Q: The target is histidyl-tRNA synthetase from Bacilli, possibly just one domain of it: MLALEEEGIELDIEENLDLFIVTMGDQADRYAVKLLNHLRHNGIKADKDYLQRKIKGQMKQADRLGAKFTIVIGDQELENNKIDVKNMTTGESETIELDALVEYFKK

The starting design is an 85-residue minibinder: SSLRERALDRAAYLMRNFFDDEDYRFLVEEYGLEGFILASFGPGFDEVARRFRERFGESDAEILRMLRDIVRKDPLLREFARRNQ

How does it sit?

A: Every structure and outcome here is computed, not measured. On the binder's first helix, L14 and N17 lie against target M24, and F18 against target I55. Binder R16, N17 and F18 make backbone hydrogen bonds to target K54, I55 and K56, respectively. Binder F19, D60 and I63 surround that K56, which forms salt bridges with binder D23 and D60. On the fifth helix, I63 and M66 cover target M59, and K73 pairs with target D84. Each round edits the running best and is compared with it.

Q: In the opening round, does S59→E increase binding, decrease it or leave it unchanged?

A: Predicted binding is about unchanged. The serine, on the binder's fifth helix, has no lasting target contact. Glutamate reaches target K60 but also comes near the negative target D63, so attraction and repulsion may cancel. The starting design remains the running best.

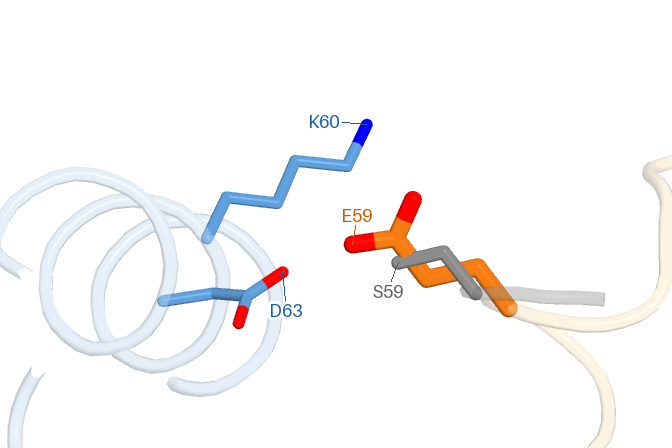
S59→E beside target K60 and D63, with the old side chain gray, the new one orange and target residues blue. Each close-up shows one of several predicted models, with close polar atoms joined by dashes; only those that persist from model to model count as bonds in the text.

Q: Can you tell me whether L14→M improves or worsens binding?

A: It is predicted to worsen it, so leucine stays. Leucine rests against target M24, whereas methionine finds no stable contact, although binder F18 now touches M24. The branched, less flexible leucine probably fits this hydrophobic spot better.

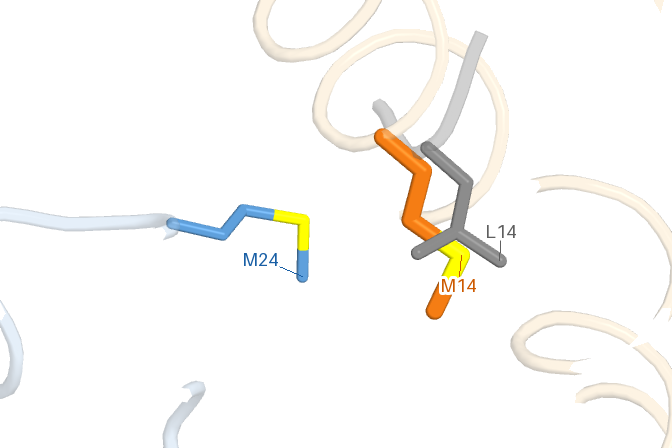
L14→M with target M24.

Q: What does F19→E do to complex formation?

A: Complex formation is predicted to be strongly disfavoured, and the edit is dropped. This loop phenylalanine lies along target K56. Glutamate makes a backbone hydrogen bond to target K54 instead, and binder D60 also stops nestling against K56. Lysine has a long hydrocarbon stem, and covering it here seems to matter more than offering another negative charge.

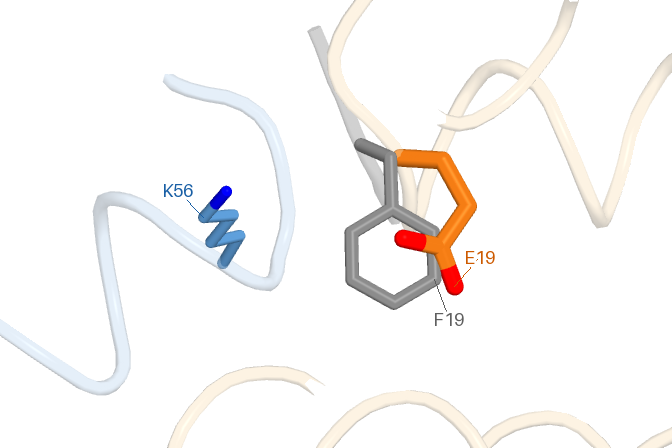
F19→E with target K56.

Q: Is F19→I likely to hurt the interaction?

A: Yes, the prediction is that it hurts badly. The phenylalanine's contact with target K56 gives way to a complex with no reliable arrangement. Isoleucine is hydrophobic too, so the two edits together suggest that the broad aromatic ring is what suits this position. F19 stays.

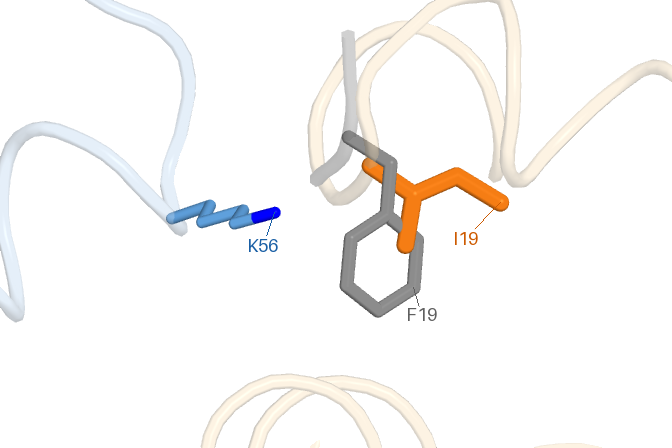
F19→I with target K56.

Q: Is I63→Y predicted to strengthen or weaken binding?

A: It is predicted to weaken it, and isoleucine is retained. Both side chains reach from the fifth helix to target K56 and M59, so the contacts alone don't explain the loss. The bulkier, more polar tyrosine may fit less comfortably.

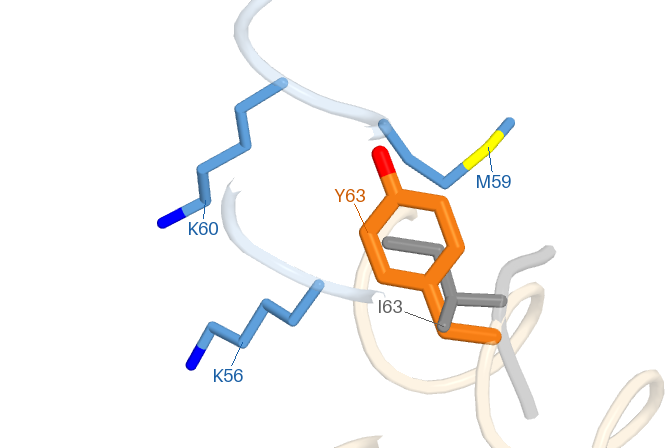
I63→Y with target K56, M59 and K60.

Q: How would you classify the effect of R83→E on binding?

A: Predicted binding increases, and this becomes the running best. Neither residue at this position in the binder's sixth helix holds a contact with the target, so there is no direct explanation. Reversing the charge might affect the binder's own fold or its longer-range attraction to the target.

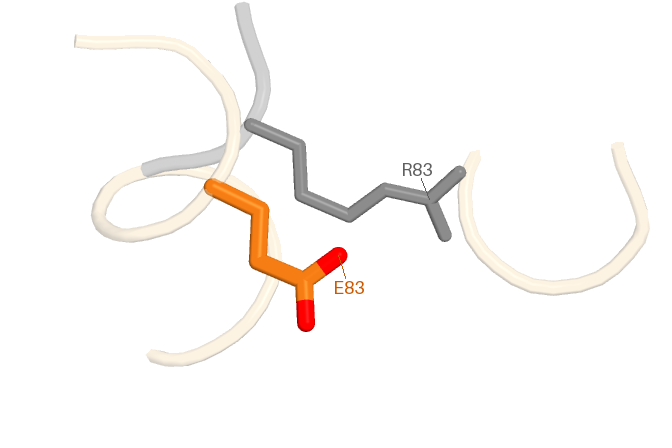
R83→E, with no target residue near enough to be drawn.

Q: Can you say whether N17→V improves or worsens binding?

A: It is predicted to worsen it greatly, so asparagine stays. Valine preserves the contact with target M24 and the backbone hydrogen bond to target I55, and even adds packing against I55. However, binder L14 loses M24, and a salt bridge that the running best makes from binder D20 to target K56 disappears. Valine branches close to the backbone and may distort this end of the first helix.

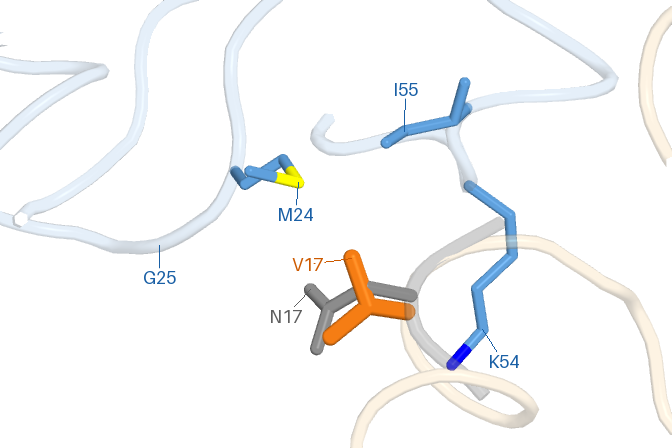
N17→V with target M24, G25, K54 and I55.

Q: What is the outlook for complex formation with K73→P?

A: It is predicted to be heavily disfavoured, and the edit is discarded. The lysine's salt bridge to target D84 is lost with nothing in its place, as is binder D20's bridge to target K56. Proline also lacks a backbone hydrogen-bond donor and could disturb the fifth helix, so lost charge may be only part of the cost.

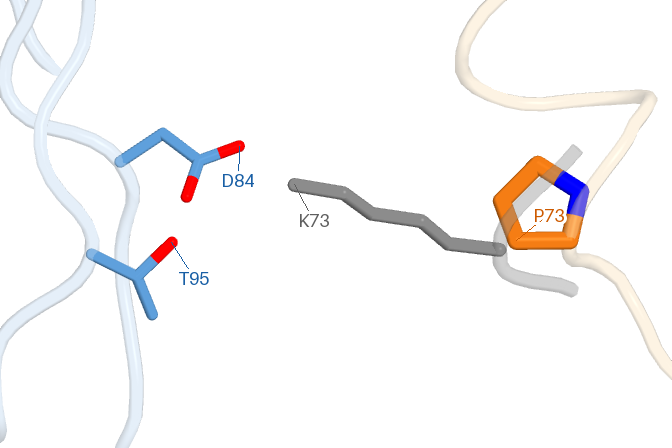
K73→P with target D84 and T95.

Q: Could S59→A harm the interaction?

A: No, the predicted interaction stays about the same, and so does the running best. Neither serine nor alanine engages the target consistently. The bridge from binder D20 to target K56 vanishes here too, which suggests that its loss alone doesn't explain the previous two rounds.

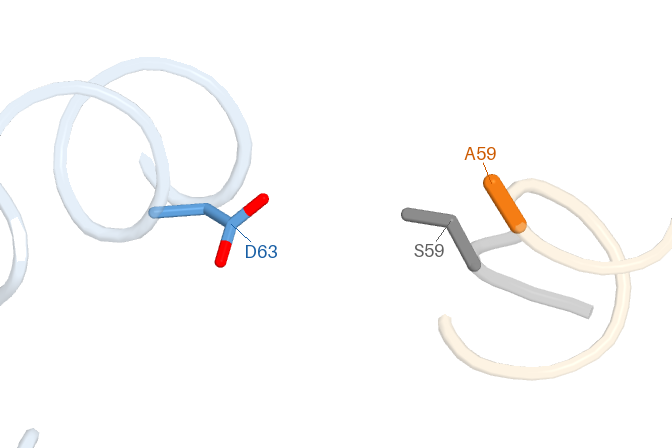
S59→A with target D63.

Q: Should I expect I63→E to strengthen or weaken binding?

A: It is predicted to weaken it greatly, and is not kept. Isoleucine covers target K56 and M59, while the glutamate variant has no dependable placement on the target. Along with the tyrosine result, this points to a site suited to a compact nonpolar side chain, where a charge is costly to bury.

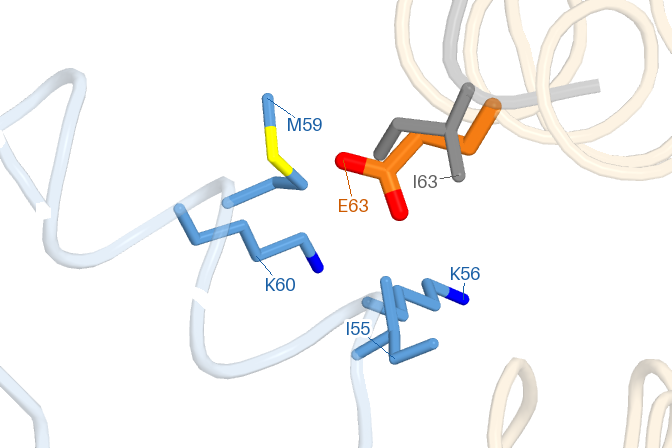
I63→E with target I55, K56, M59 and K60.

Q: With F18→R, is binding increased, decreased or unchanged?

A: Sharply decreased, by prediction, so phenylalanine stays. F18 presses against target I55 while its backbone bonds to target K56. With arginine, the way the proteins meet becomes uncertain. A positive side chain is plausibly a poor match for a hydrophobic patch flanked by lysines.

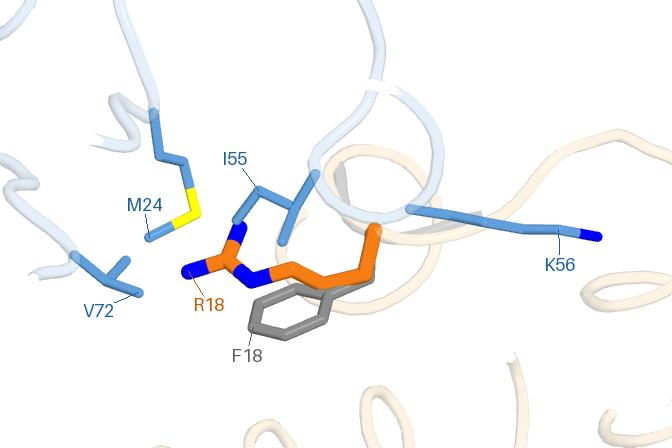
F18→R, laid onto the earlier design's pose, with target M24, I55, K56 and V72.

Q: Does R10→I improve or worsen binding?

A: It is predicted to worsen it greatly, and arginine is retained. This first-helix arginine only grazes target Q76, yet the isoleucine variant yields no trustworthy complex. So faint a contact hardly explains that. Arginine's charge and reach may suit the acidic target residues around Q76.

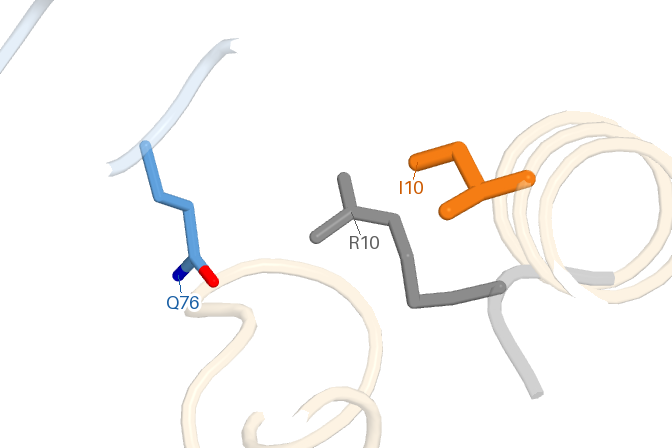
R10→I with target Q76.

Q: Can you predict how I70→R affects complex formation?

A: Complex formation is predicted to be favoured, and the edit joins R83→E in the running best. The isoleucine, on the fifth helix, merely brushes target V72. Arginine lies against target M24 and forms a salt bridge with target E77. Its long stem and charged tip appear to suit a spot where hydrophobic surface borders an acidic helix.

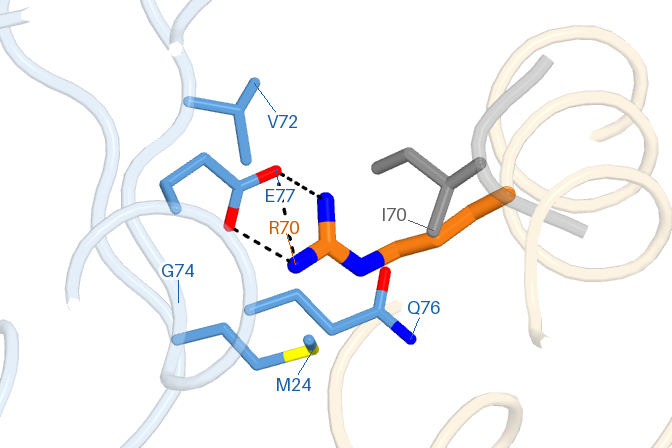
I70→R with target M24, V72, G74, Q76 and E77.

Q: Is R70→E likely to hurt?

A: Yes, severely, according to the prediction, so R70 stays. Both of arginine's contacts go, and glutamate puts a negative charge beside target E77. Binder K73 picks up a bridge to E77, but binder Y13 loses its contact with target M24. This supports the inference that position 70 benefits from positive charge.

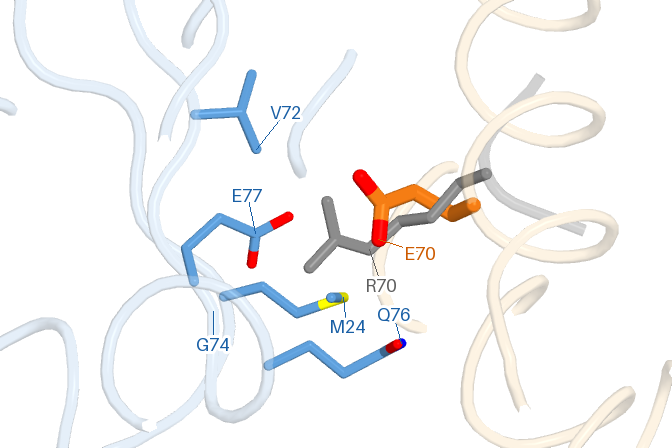
R70→E with target M24, V72, G74, Q76 and E77.

Q: On the current running best, does F18→R strengthen or weaken binding?

A: It is again predicted to weaken it greatly, and is left out. Here the ring touches both target M24 and I55, with the backbone still bonded to target K56. Arginine once more leaves the binder without a convincing position, so the new bridge at binder R70 apparently can't make up for that hydrophobic contact.

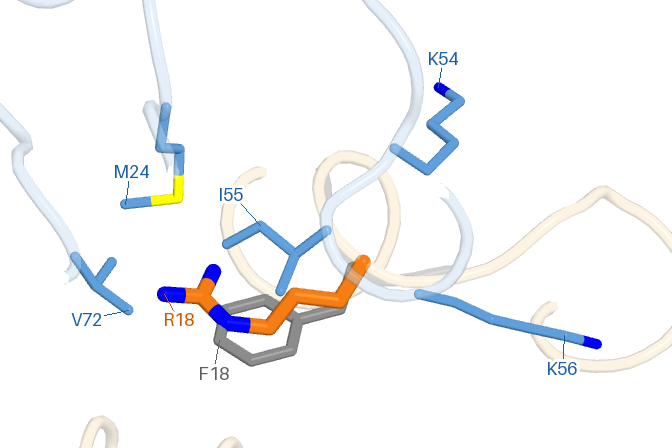
F18→R, laid onto the earlier design's pose, with target M24, K54, I55, K56 and V72.

Q: How do you classify D74→E for its effect on binding?

A: Predicted binding is increased, making this the running best. In the loop after the fifth helix, aspartate only skims target Q76, while glutamate, one carbon longer, settles against it. Binder R10 and R70 gain salt bridges to target D75, and binder D60 gains one to target K60, though binder F18 and R70 lose contact with target M24. The extra reach may let the binder shift toward better charge pairing.

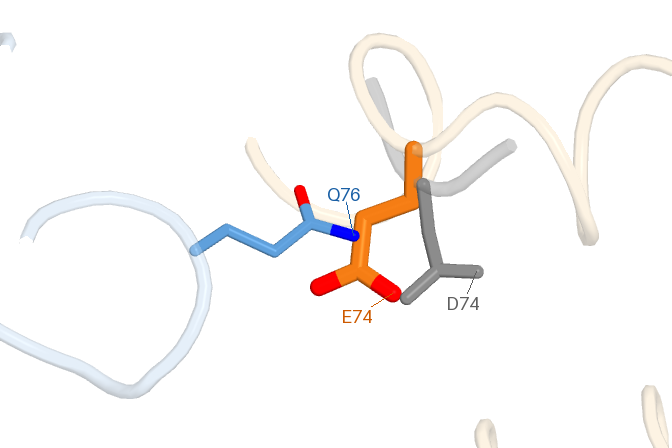
D74→E with target Q76.

Q: Would E62→Q improve binding or worsen it?

A: Neither; it looks neutral in the prediction, and the running best stands. The glutamate, on the fifth helix, has only a marginal contact with target K86, and glutamine has no persistent one. That charge seems to contribute little.

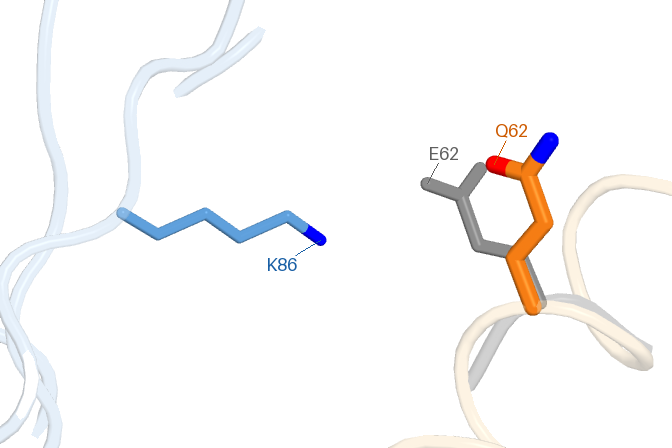
E62→Q with target K86.

Q: What do you predict for complex formation with R10→K?

A: It is predicted to be disfavoured, so arginine stays. Lysine keeps the charge but not the salt bridge to target D75. Binder R70 also loses D75, binder Y13 loses target M24, and binder E74 loses target Q76. With isoleucine faring poorly too, arginine's longer reach and broad hydrogen-bonding tip probably matter beyond charge alone.

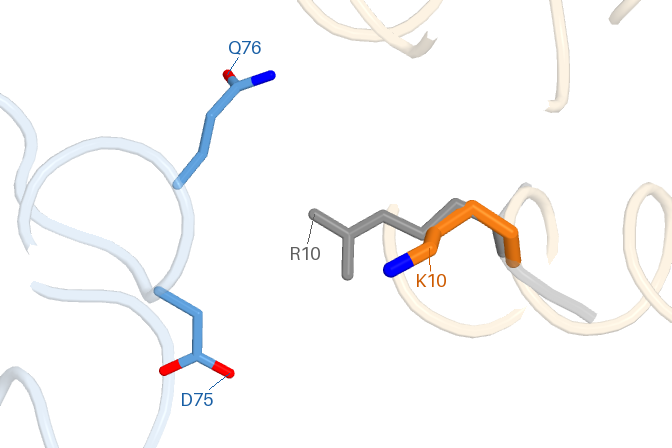
R10→K with target D75 and Q76.

Q: Which design comes out best overall?

A: The one carrying I70→R + D74→E + R83→E, which is predicted to bind far better than the start and has a confidently modelled interface. Its sequence is: SSLRERALDRAAYLMRNFFDDEDYRFLVEEYGLEGFILASFGPGFDEVARRFRERFGESDAEILRMLRDRVRKEPLLREFARENQ

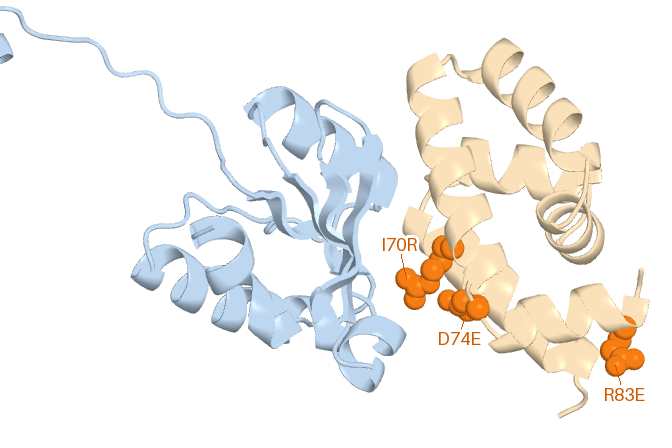
The whole final complex, with the target pale blue, the binder pale orange and the side chains that differ from the start as orange spheres.

Q: What does this target want from a binder?

A: The predictions favor close nonpolar packing over target M24, I55, M59 and the stem of K56. On the binder, that means aromatic rings at 18 and 19, leucine at 14 and isoleucine at 63, with asparagine preferred to valine at 17. Binder Y13 and M66 add packing and the backbone of 16 to 18 bonds to the target, while binder D23 and D60 supply negative charge to the target's lysines, though Y13, R16, M66 and these two aspartates are never edited.

Around that centre, the predictions favor long, complementary side chains: binder arginines at 10 and 70 for target D75 and, from 70, E77; lysine at 73 for target D84; and glutamate at 74 against target Q76. Glutamate at binder position 83 is favored for unclear reasons, and positions 59 and 62 tolerate the edits tried. The predictions argue against charges at binder positions 18, 19 and 63, an acid facing target E77, and proline at 73. They also warn against assuming that a similar side chain will do, since methionine at 14, isoleucine at 19 and lysine at 10 all lower predicted binding.